# Nanobody Recognition of a DUF4268 Domain

A surface that mixes carboxylates with hydrocarbon poses a difficult chemical problem: burying the nonpolar groups can strip water from the charged ones, which then need other partners. The target here, a DUF4268 domain-containing protein from Flavobacteriales, presents such a surface. The structures are computed, and every effect on binding is likewise a prediction.

Target sequence: MWLEEFKDWIIVNYPILKEDIRQSPREIAKQSIVIDFENDFEIKRFTVWDDFSCVYESIIIETEKINVLKRQEFKSIEELKVIFDYFYNN

Starting nanobody: QVQLVESGGGLVQAGGSLRLSCAASRSNFRLFSMGWYRQAPGKQRELVADIFRRGRTNYADSVKGRFTIARDNAKNTAYLQMNSLKPEDTAVYYCNALVLEDRLERLWGQGTQVTVSS

Modelled complex:
């Protein structure tokens, strides 16, 4: 339920990402959402699971090297939104 | 797995034109870039041109103004229009793509011979 609320929040606040959201099949016990996006220099992936954890990673396009790879836990959807906003803009 | 299907090479006289095509074999992935590298006998492989899914392009200095890369995202296909060809453009041209599924991968086609006669 709150994963769906987060997806809806992304669509409202980041409409360019609407077609870049992938959700796990319903039959998988650990539900997740994956969002892939890029700027001119990096490809980025944000993954969030229904266990209140997320992983965000970025790869420099030119070198194909990892720039960021971090796992983080959160306690609320509001905290998740802050994590995503920071990752998207940085 | 994603595979690259190349076409369009051949033999052409100097000053002529060729159009290369490269299609990715399926669509359930992020195809961030497509492009071509080339390798002449005895030389290292070099970037010719690439294009990212939102339109950014890069060209080698040696082909700027003569080659144009374009991309049809609906068909997962890139096209390299090569005009004003010179004997120095003779090489094997390799389609290349930057793809993200589980991880970021760079994929390569089998290569297409382009021969420019004087």
């Amino acid at each position: 339920m709150w994963l769906e609320e987060f997806k809806d929040w992304i669509i409202v606040n980041y409409p360019i990402l609407k077609e870049d959201i992938r959700q796990s099949p319903r039959e998988i016990a650990k539900q997740s959402i994956v969002i892939d996006f890029e700027n001119d220099f990096e490809i980025k992936r944000f993954t969030v699971w229904d266990d209140f954890s997320c992983v965000y990673e970025s790869i420099i396009i030119e070198t194909e090297k990892i720039n960021v790879l971090k796992r983080q836990e959160f306690k609320s959807i509001e905290e998740l939104k802050v994590i995503f906003d920071y990752f998207y803009n940085n | 797995q994603v595979q690259l299907v190349e076409s369009g090479g051949g033999l052409v006289q100097a000053g002529g034109s060729l159009r290369l095509s490269c299609a990715a074999s399926r669509s359930n992935f992020r195809l961030f870039s497509m492009g071509w590298y080339r390798q002449a006998p005895g030389k290292q492989r070099e970037l010719v041109a690439d294009i990212f899914r939102r339109g950014r392009t890069n060209y080698a200095d040696s082909v700027k103004g003569r080659f144009t890369i374009a991309r049809d995202n609906a068909k997962n296909t890139a096209y390299l229009q090569m005009n004003s060809l010179k004997p120095e453009d003779t090489a094997v041209y390799y389609c290349n793509a930057l793809v993200l599924e589980d991880r970021l991968e760079r994929l390569w086609g089998q290569g297409t011979q382009v021969t420019v006669s004087s």

Residues are numbered sequentially along each chain, without an antibody numbering scheme. Each variant is built on and compared with the incumbent, the best design so far. The first incumbent is the starting nanobody, for which no binding orientation can be confidently assigned.

## R53Y + L98I

With R53Y in CDR2 and L98I in CDR3, the binder is predicted to bind less tightly. An aromatic ring replaces a cation, and an aliphatic branch moves nearer the backbone. Neither design docks convincingly, so contacts cannot explain the loss.

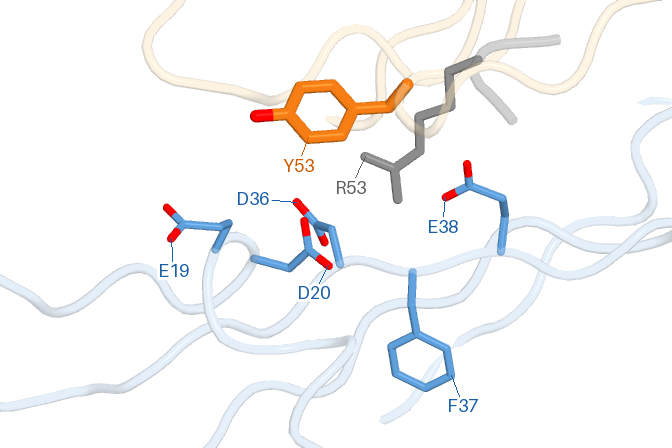
R53Y near target D20, D36 and E38, with the old side chain gray, the new one orange and target residues blue. Throughout, dashed lines are the polar contacts of just the one model drawn; some don't hold up in repeat predictions, and the text doesn't count them.

## R30H + L98I

Given R30H in CDR1 and L98I, the variant is expected to fall short of the incumbent. Its orientation remains unresolved. L98I is common to both setbacks, but is never tested alone.

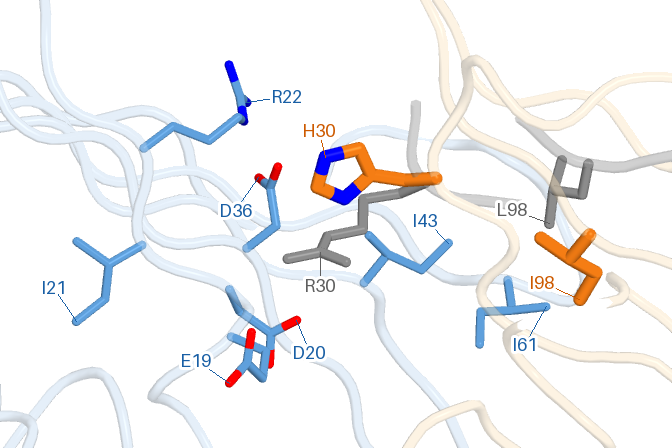
R30H + L98I with target D20, R22, D36 and I43.

## R30T + R56W

R30T, together with R56W in CDR2, leaves predicted binding about as it is. Removing these positive charges yields no defined complex, and the starting nanobody remains the incumbent.

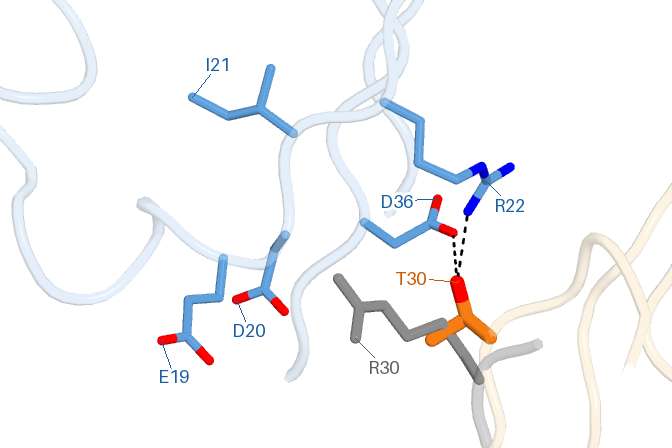
R30T with target D20, R22 and D36.

## R30T + R53H

With R30T + R53H, the binder appears in the model to bind more tightly, and it becomes the incumbent. A defined interface emerges. Binder T30 lies against target D36 and hydrogen-bonds to it, while binder H53 hydrogen-bonds to target D20 and makes a backbone hydrogen bond with E38.

Compact hydrogen-bond donors plausibly suit these carboxylates. R30T brought no gain alongside R56W, but that comparison does not isolate R53H.

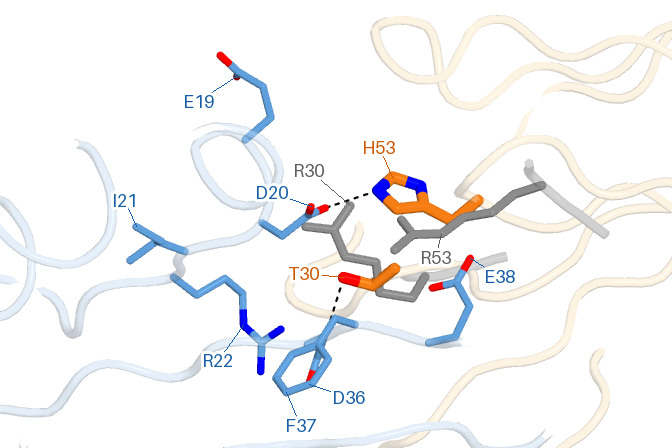
R30T + R53H with target D20, D36 and E38.

## R54M + E101R

Given R54M in CDR2 and E101R in CDR3, the variant is expected to surpass the incumbent, and both mutations carry forward. Binder position 54 gives up a salt bridge to target D20 and extends its packing from E38 to I16 and F37, retaining the backbone hydrogen bond to E38. Methionine's flexible, nonpolar chain seems suited to that patch.

Binder R101 keeps the backbone hydrogen bond to target R45, and its charge reversal may complement the acidic target generally. Elsewhere, binder H53 gains a hydrogen bond to target E38, and binder F29 stops packing against target R45.

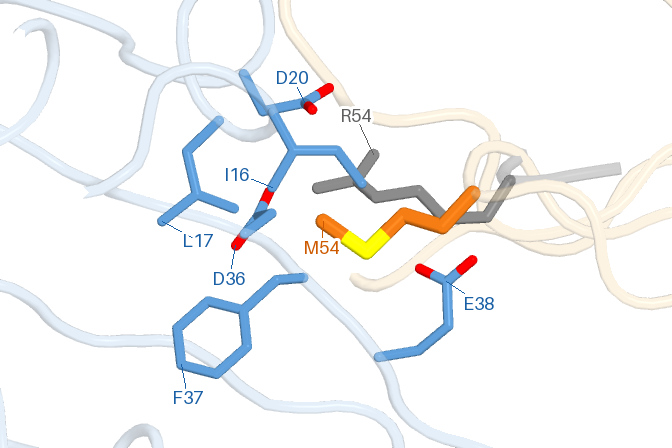
R54M with target I16, D20, F37 and E38.

## F29M + L100F

F29M in CDR1, combined with L100F in CDR3, weakens predicted binding. Binder position 29 loses its glancing contact with target R22. Binder F100 preserves leucine's backbone hydrogen bond to target R45 and its packing on R45 and I59, and also reaches I43 and E57. The broader contact brings no net benefit, and the contacts do not reveal why.

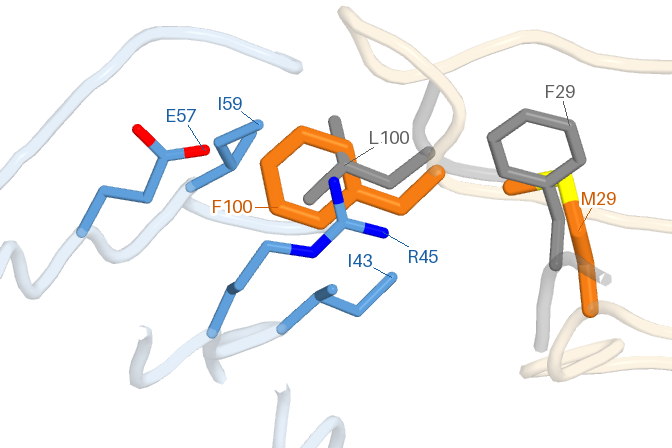
F29M + L100F with target I43, R45, E57 and I59.

## H53R + M54V

With H53R + M54V, the binder is predicted to bind far less tightly. It no longer docks reliably. In the incumbent, H53 hydrogen-bonds to target D20 and E38, while M54 covers target I16, F37 and E38. Valine may be too short for that patch, although the accompanying arginine could also contribute.

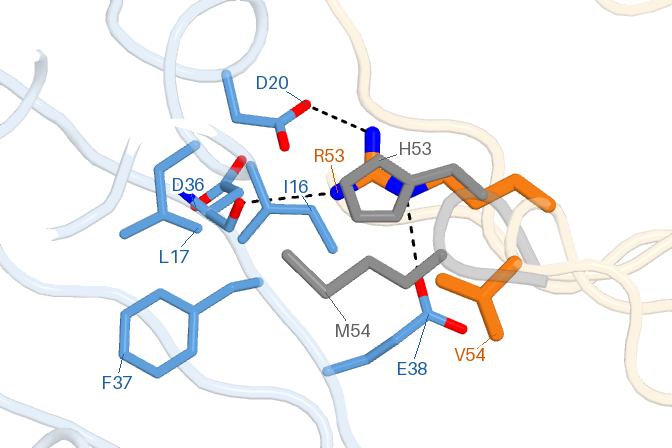
H53R + M54V with target I16, D20, F37 and E38.

## L100E + L104R

Given L100E + L104R in CDR3, the variant is expected to fall far short of the incumbent. No dependable complex remains. Binder L100 normally rests against target R45 and I59, and binder L104 against target I59 and E64. Although each new charge could find an opposite charge nearby, both would sit beside the hydrocarbon of I59, probably at a cost in hydration.

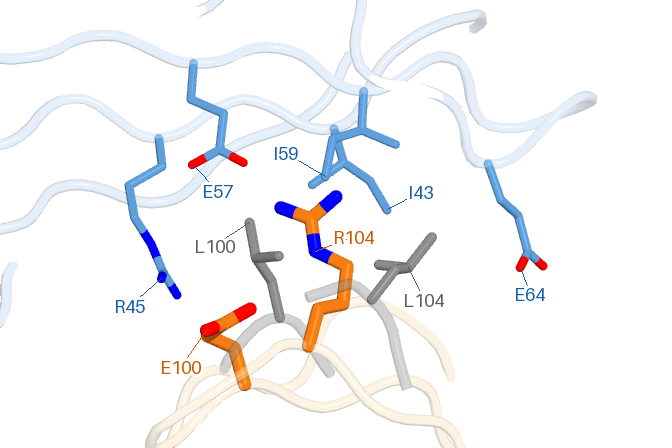
L100E + L104R, laid onto the earlier design's pose, with target R45, I59 and E64.

## F32I + R56F + R106M

F32I in CDR1, R56F in CDR2 and R106M in CDR3 together greatly weaken predicted binding. The orientation becomes uncertain. The mutations remove a ring lying on target D36, F37 and I43, an arginine resting against target D40, and a salt bridge to target E64. Their separate costs are unknown.

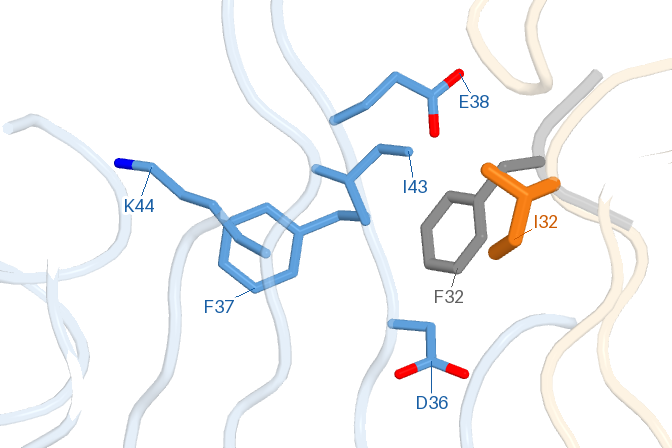
F32I, laid onto the earlier design's pose, with target D36, F37 and I43.

## T30H + F52W

With T30H and the CDR2 mutation F52W, the binder is predicted to bind more tightly, making it the new incumbent. Where threonine engaged only target D36, binder H30 packs against D20 and D36 and hydrogen-bonds to D20, E38 and the D36 backbone. Binder W52 retains phenylalanine's contacts with target E38 and I61 and adds I43.

Greater reach at either position could explain the gain. It comes even though binder H53 loses a hydrogen bond to target E38, binder M54 leaves target F37, and the salt bridge from binder R106 to target E64 lapses.

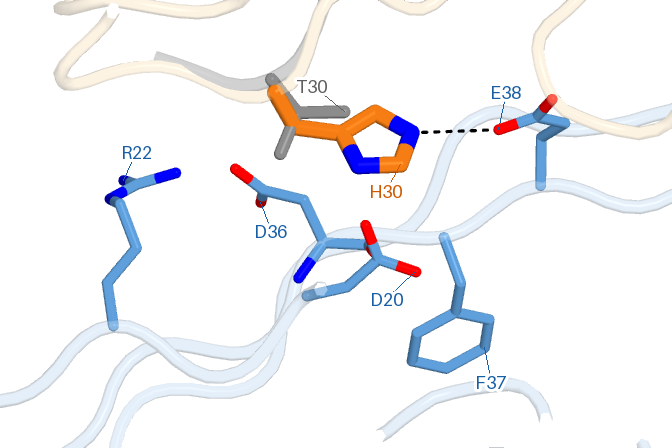
T30H with target D20, D36 and E38.

## F32L + R56Y

Given F32L + R56Y, the variant is expected to bind far more weakly than the incumbent. It has no settled orientation. Binder F32 had spread across target D36, F37, E38 and I43, a surface that leucine may cover poorly. Binder R56 had a salt bridge to target D40 and a hydrogen bond to its backbone, and neutral tyrosine cannot reproduce the ion pair.

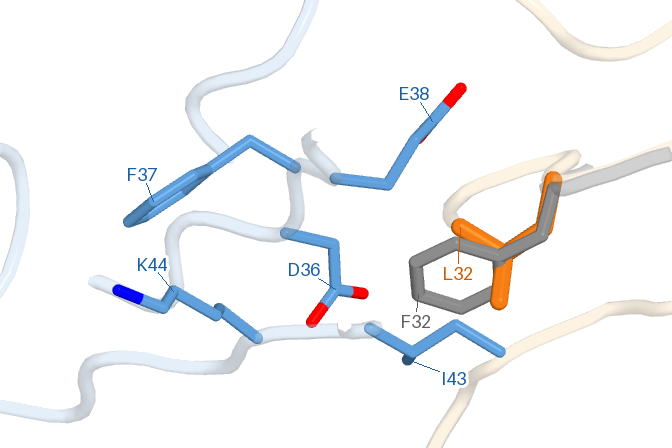
F32L, laid onto the earlier design's pose, with target D36, F37, E38 and I43.

## F29M + R101H + L104D

F29M + R101H + L104D sharply weakens predicted binding. The complex becomes ill defined. Binder F29 only grazed target R22 and R45, and binder R101 made a backbone hydrogen bond with R45. L104D is the most evident chemical mismatch, putting a carboxylate where leucine met target I43, I59 and acidic E64, though its effect is not isolated.

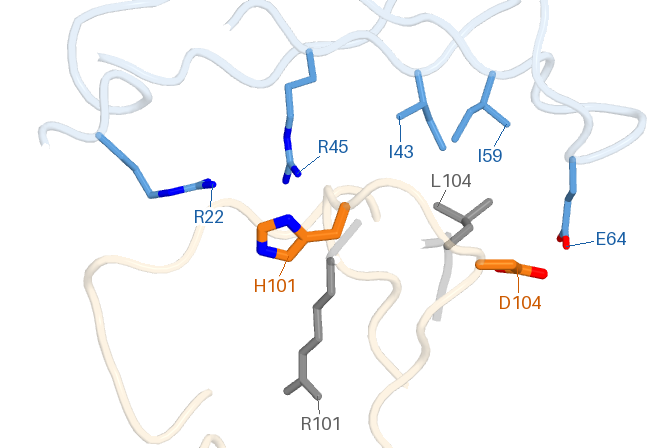
R101H + L104D, laid onto the earlier design's pose, with target I43, R45, I59 and E64.

## F32Y + L100M

With F32Y + L100M, the binder appears in the model to bind far less tightly. Binder Y32 still packs against target F37, E38 and I43, and gains hydrogen bonds to D36 and the K44 backbone. Binder M100, however, only brushes target I43, R45 and I59, losing leucine's packing and the backbone hydrogen bond to R45.

Binder H30 also loses its hydrogen bonds to target D20 and E38. Added packing by binder H53 on target D20, and by binder M54 on target I16 and F37, apparently fails to compensate.

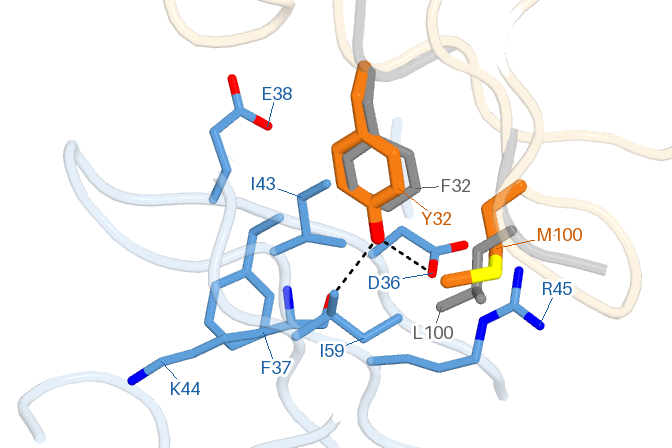
F32Y + L100M with target D36, K44, R45 and I59.

## H30R + H53R

Given H30R + H53R, the variant is expected to roughly equal the incumbent, which stays. Binder R30 forms salt bridges with target D20 and E38, keeps the hydrogen bond to the D36 backbone, and lies against D36 and F37. Binder R53 trades hydrogen bonds with target D20 and E38 for packing and a salt bridge at D20, while binder M54 regains target I16.

The cost of dehydrating the ion pairs may offset their attraction. Both arginines are starting residues, so they are evidently tolerable in this altered background.

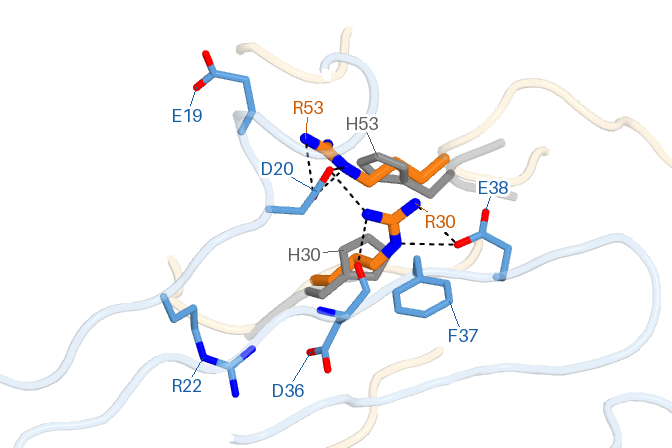
H30R + H53R with target D20, D36, F37 and E38.

## F32E + L98I

F32E + L98I greatly weakens predicted binding. The nanobody docks differently, with E32 against target Y86 and I98 against target V82. Previously, F32 covered target D36, F37, E38 and I43, and L98 grazed I43. Repulsion between the new glutamate and target D36 and E38 could explain the displacement.

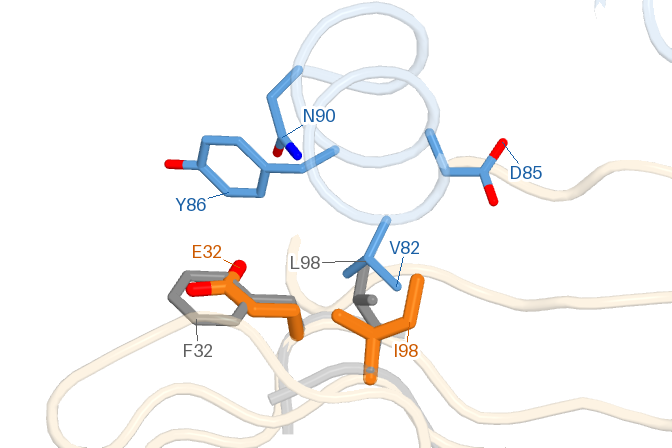
F32E + L98I, with the old binder laid onto the new pose, near target V82 and Y86.

## L100F + L104Y

With L100F + L104Y, the binder is predicted to bind far less tightly. No trustworthy orientation is found. The incumbent's leucines share target I59, with L100 also meeting R45 and L104 meeting I43 and E64. Aromatic rings at both positions may crowd this surface.

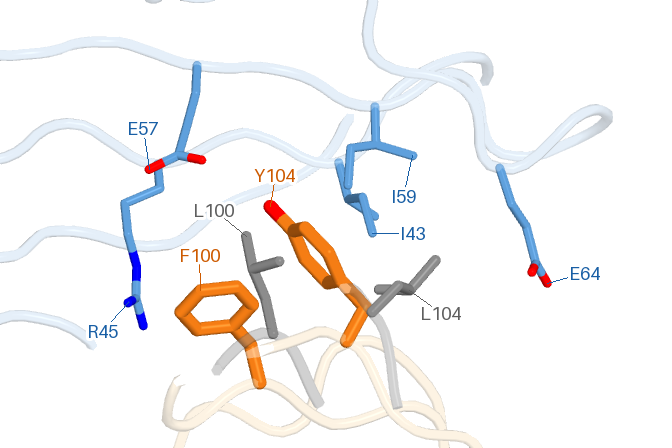
L100F + L104Y with target I43, R45, I59 and E64.

## F29Y + L104F

Given F29Y + L104F, the variant is expected to fall well short of the incumbent. Binder position 29 still skims target R22 but no longer R45. Binder F104 keeps target I43 and E64 but loses I59. This suggests that leucine's shape matters as well as its hydrophobicity, although F29Y may share the responsibility.

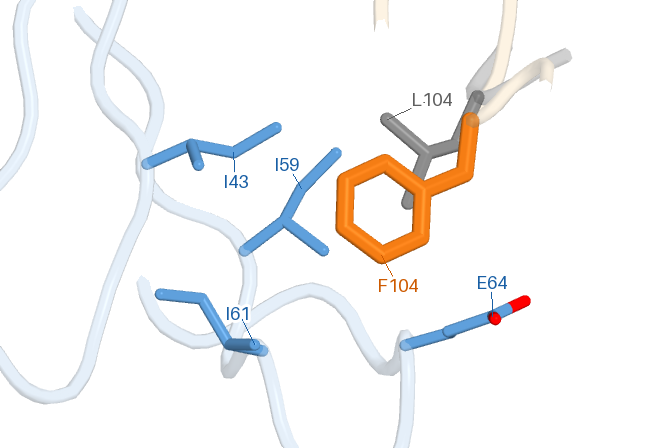
L104F with target I43, I59 and E64.

## H30Y + V99I + D102N

H30Y, with V99I and D102N in CDR3, strengthens predicted binding, and all three carry forward. Binder Y30 keeps the packing against target D20 and D36 and the hydrogen bond to E38, while giving up those to D20 and the D36 backbone. Binder M54 recovers target I16 and F37, binder L98 settles against target I43, and binder F32 leaves F37.

Binder positions 99 and 102 make no lasting target contact before or after. They may act through loop shape or reduced negative charge, so tyrosine cannot take sole credit.

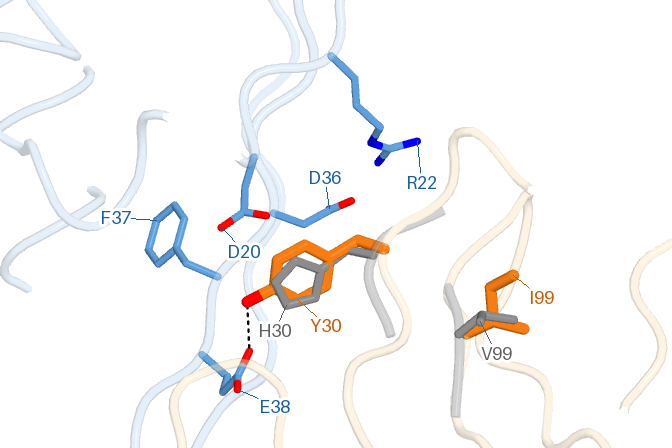
H30Y + V99I with target D20, D36 and E38.

## What the target asks of a binder

This last variant is the best overall, with a confidently modelled interface and predicted binding far stronger than at the start.

Final nanobody: QVQLVESGGGLVQAGGSLRLSCAASRSNFYLFSMGWYRQAPGKQRELVADIWHMGRTNYADSVKGRFTIARDNAKNTAYLQMNSLKPEDTAVYYCNALILRNRLERLWGQGTQVTVSS

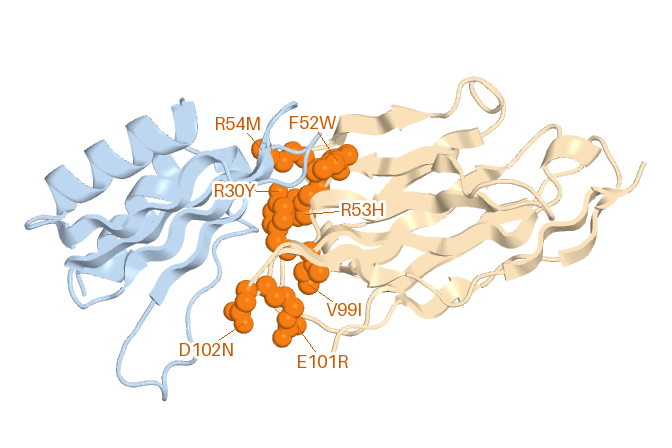
The final complex, with the target pale blue, the binder pale orange and side chains that differ from the start as orange spheres.

Around target D20, D36 and E38, the predictions favor hydrogen-bond donors at binder positions 30 and 53, best represented by tyrosine and histidine. Arginines can serve, but show no advantage over histidines. Nonpolar coverage comes from binder F32 on target D36, E38 and I43, W52 on target E38, I43 and I61, and M54 on target I16, F37 and E38.

In CDR3, the favored arrangement places L98 against target I43 and both L100 and L104 against target I59, with backbone hydrogen bonds linking binder positions 100 and 101 to target R45. Binder R56 and R106 supply salt bridges to target D40 and E64, respectively.

The predictions discourage replacing binder F32, introducing charges or rings at 100 and 104, and shortening M54. Because mutations always come in combination, these preferences are inferences. Overall, they favor nonpolar side chains that fit the target's shape, with polar partners for the surrounding carboxylates.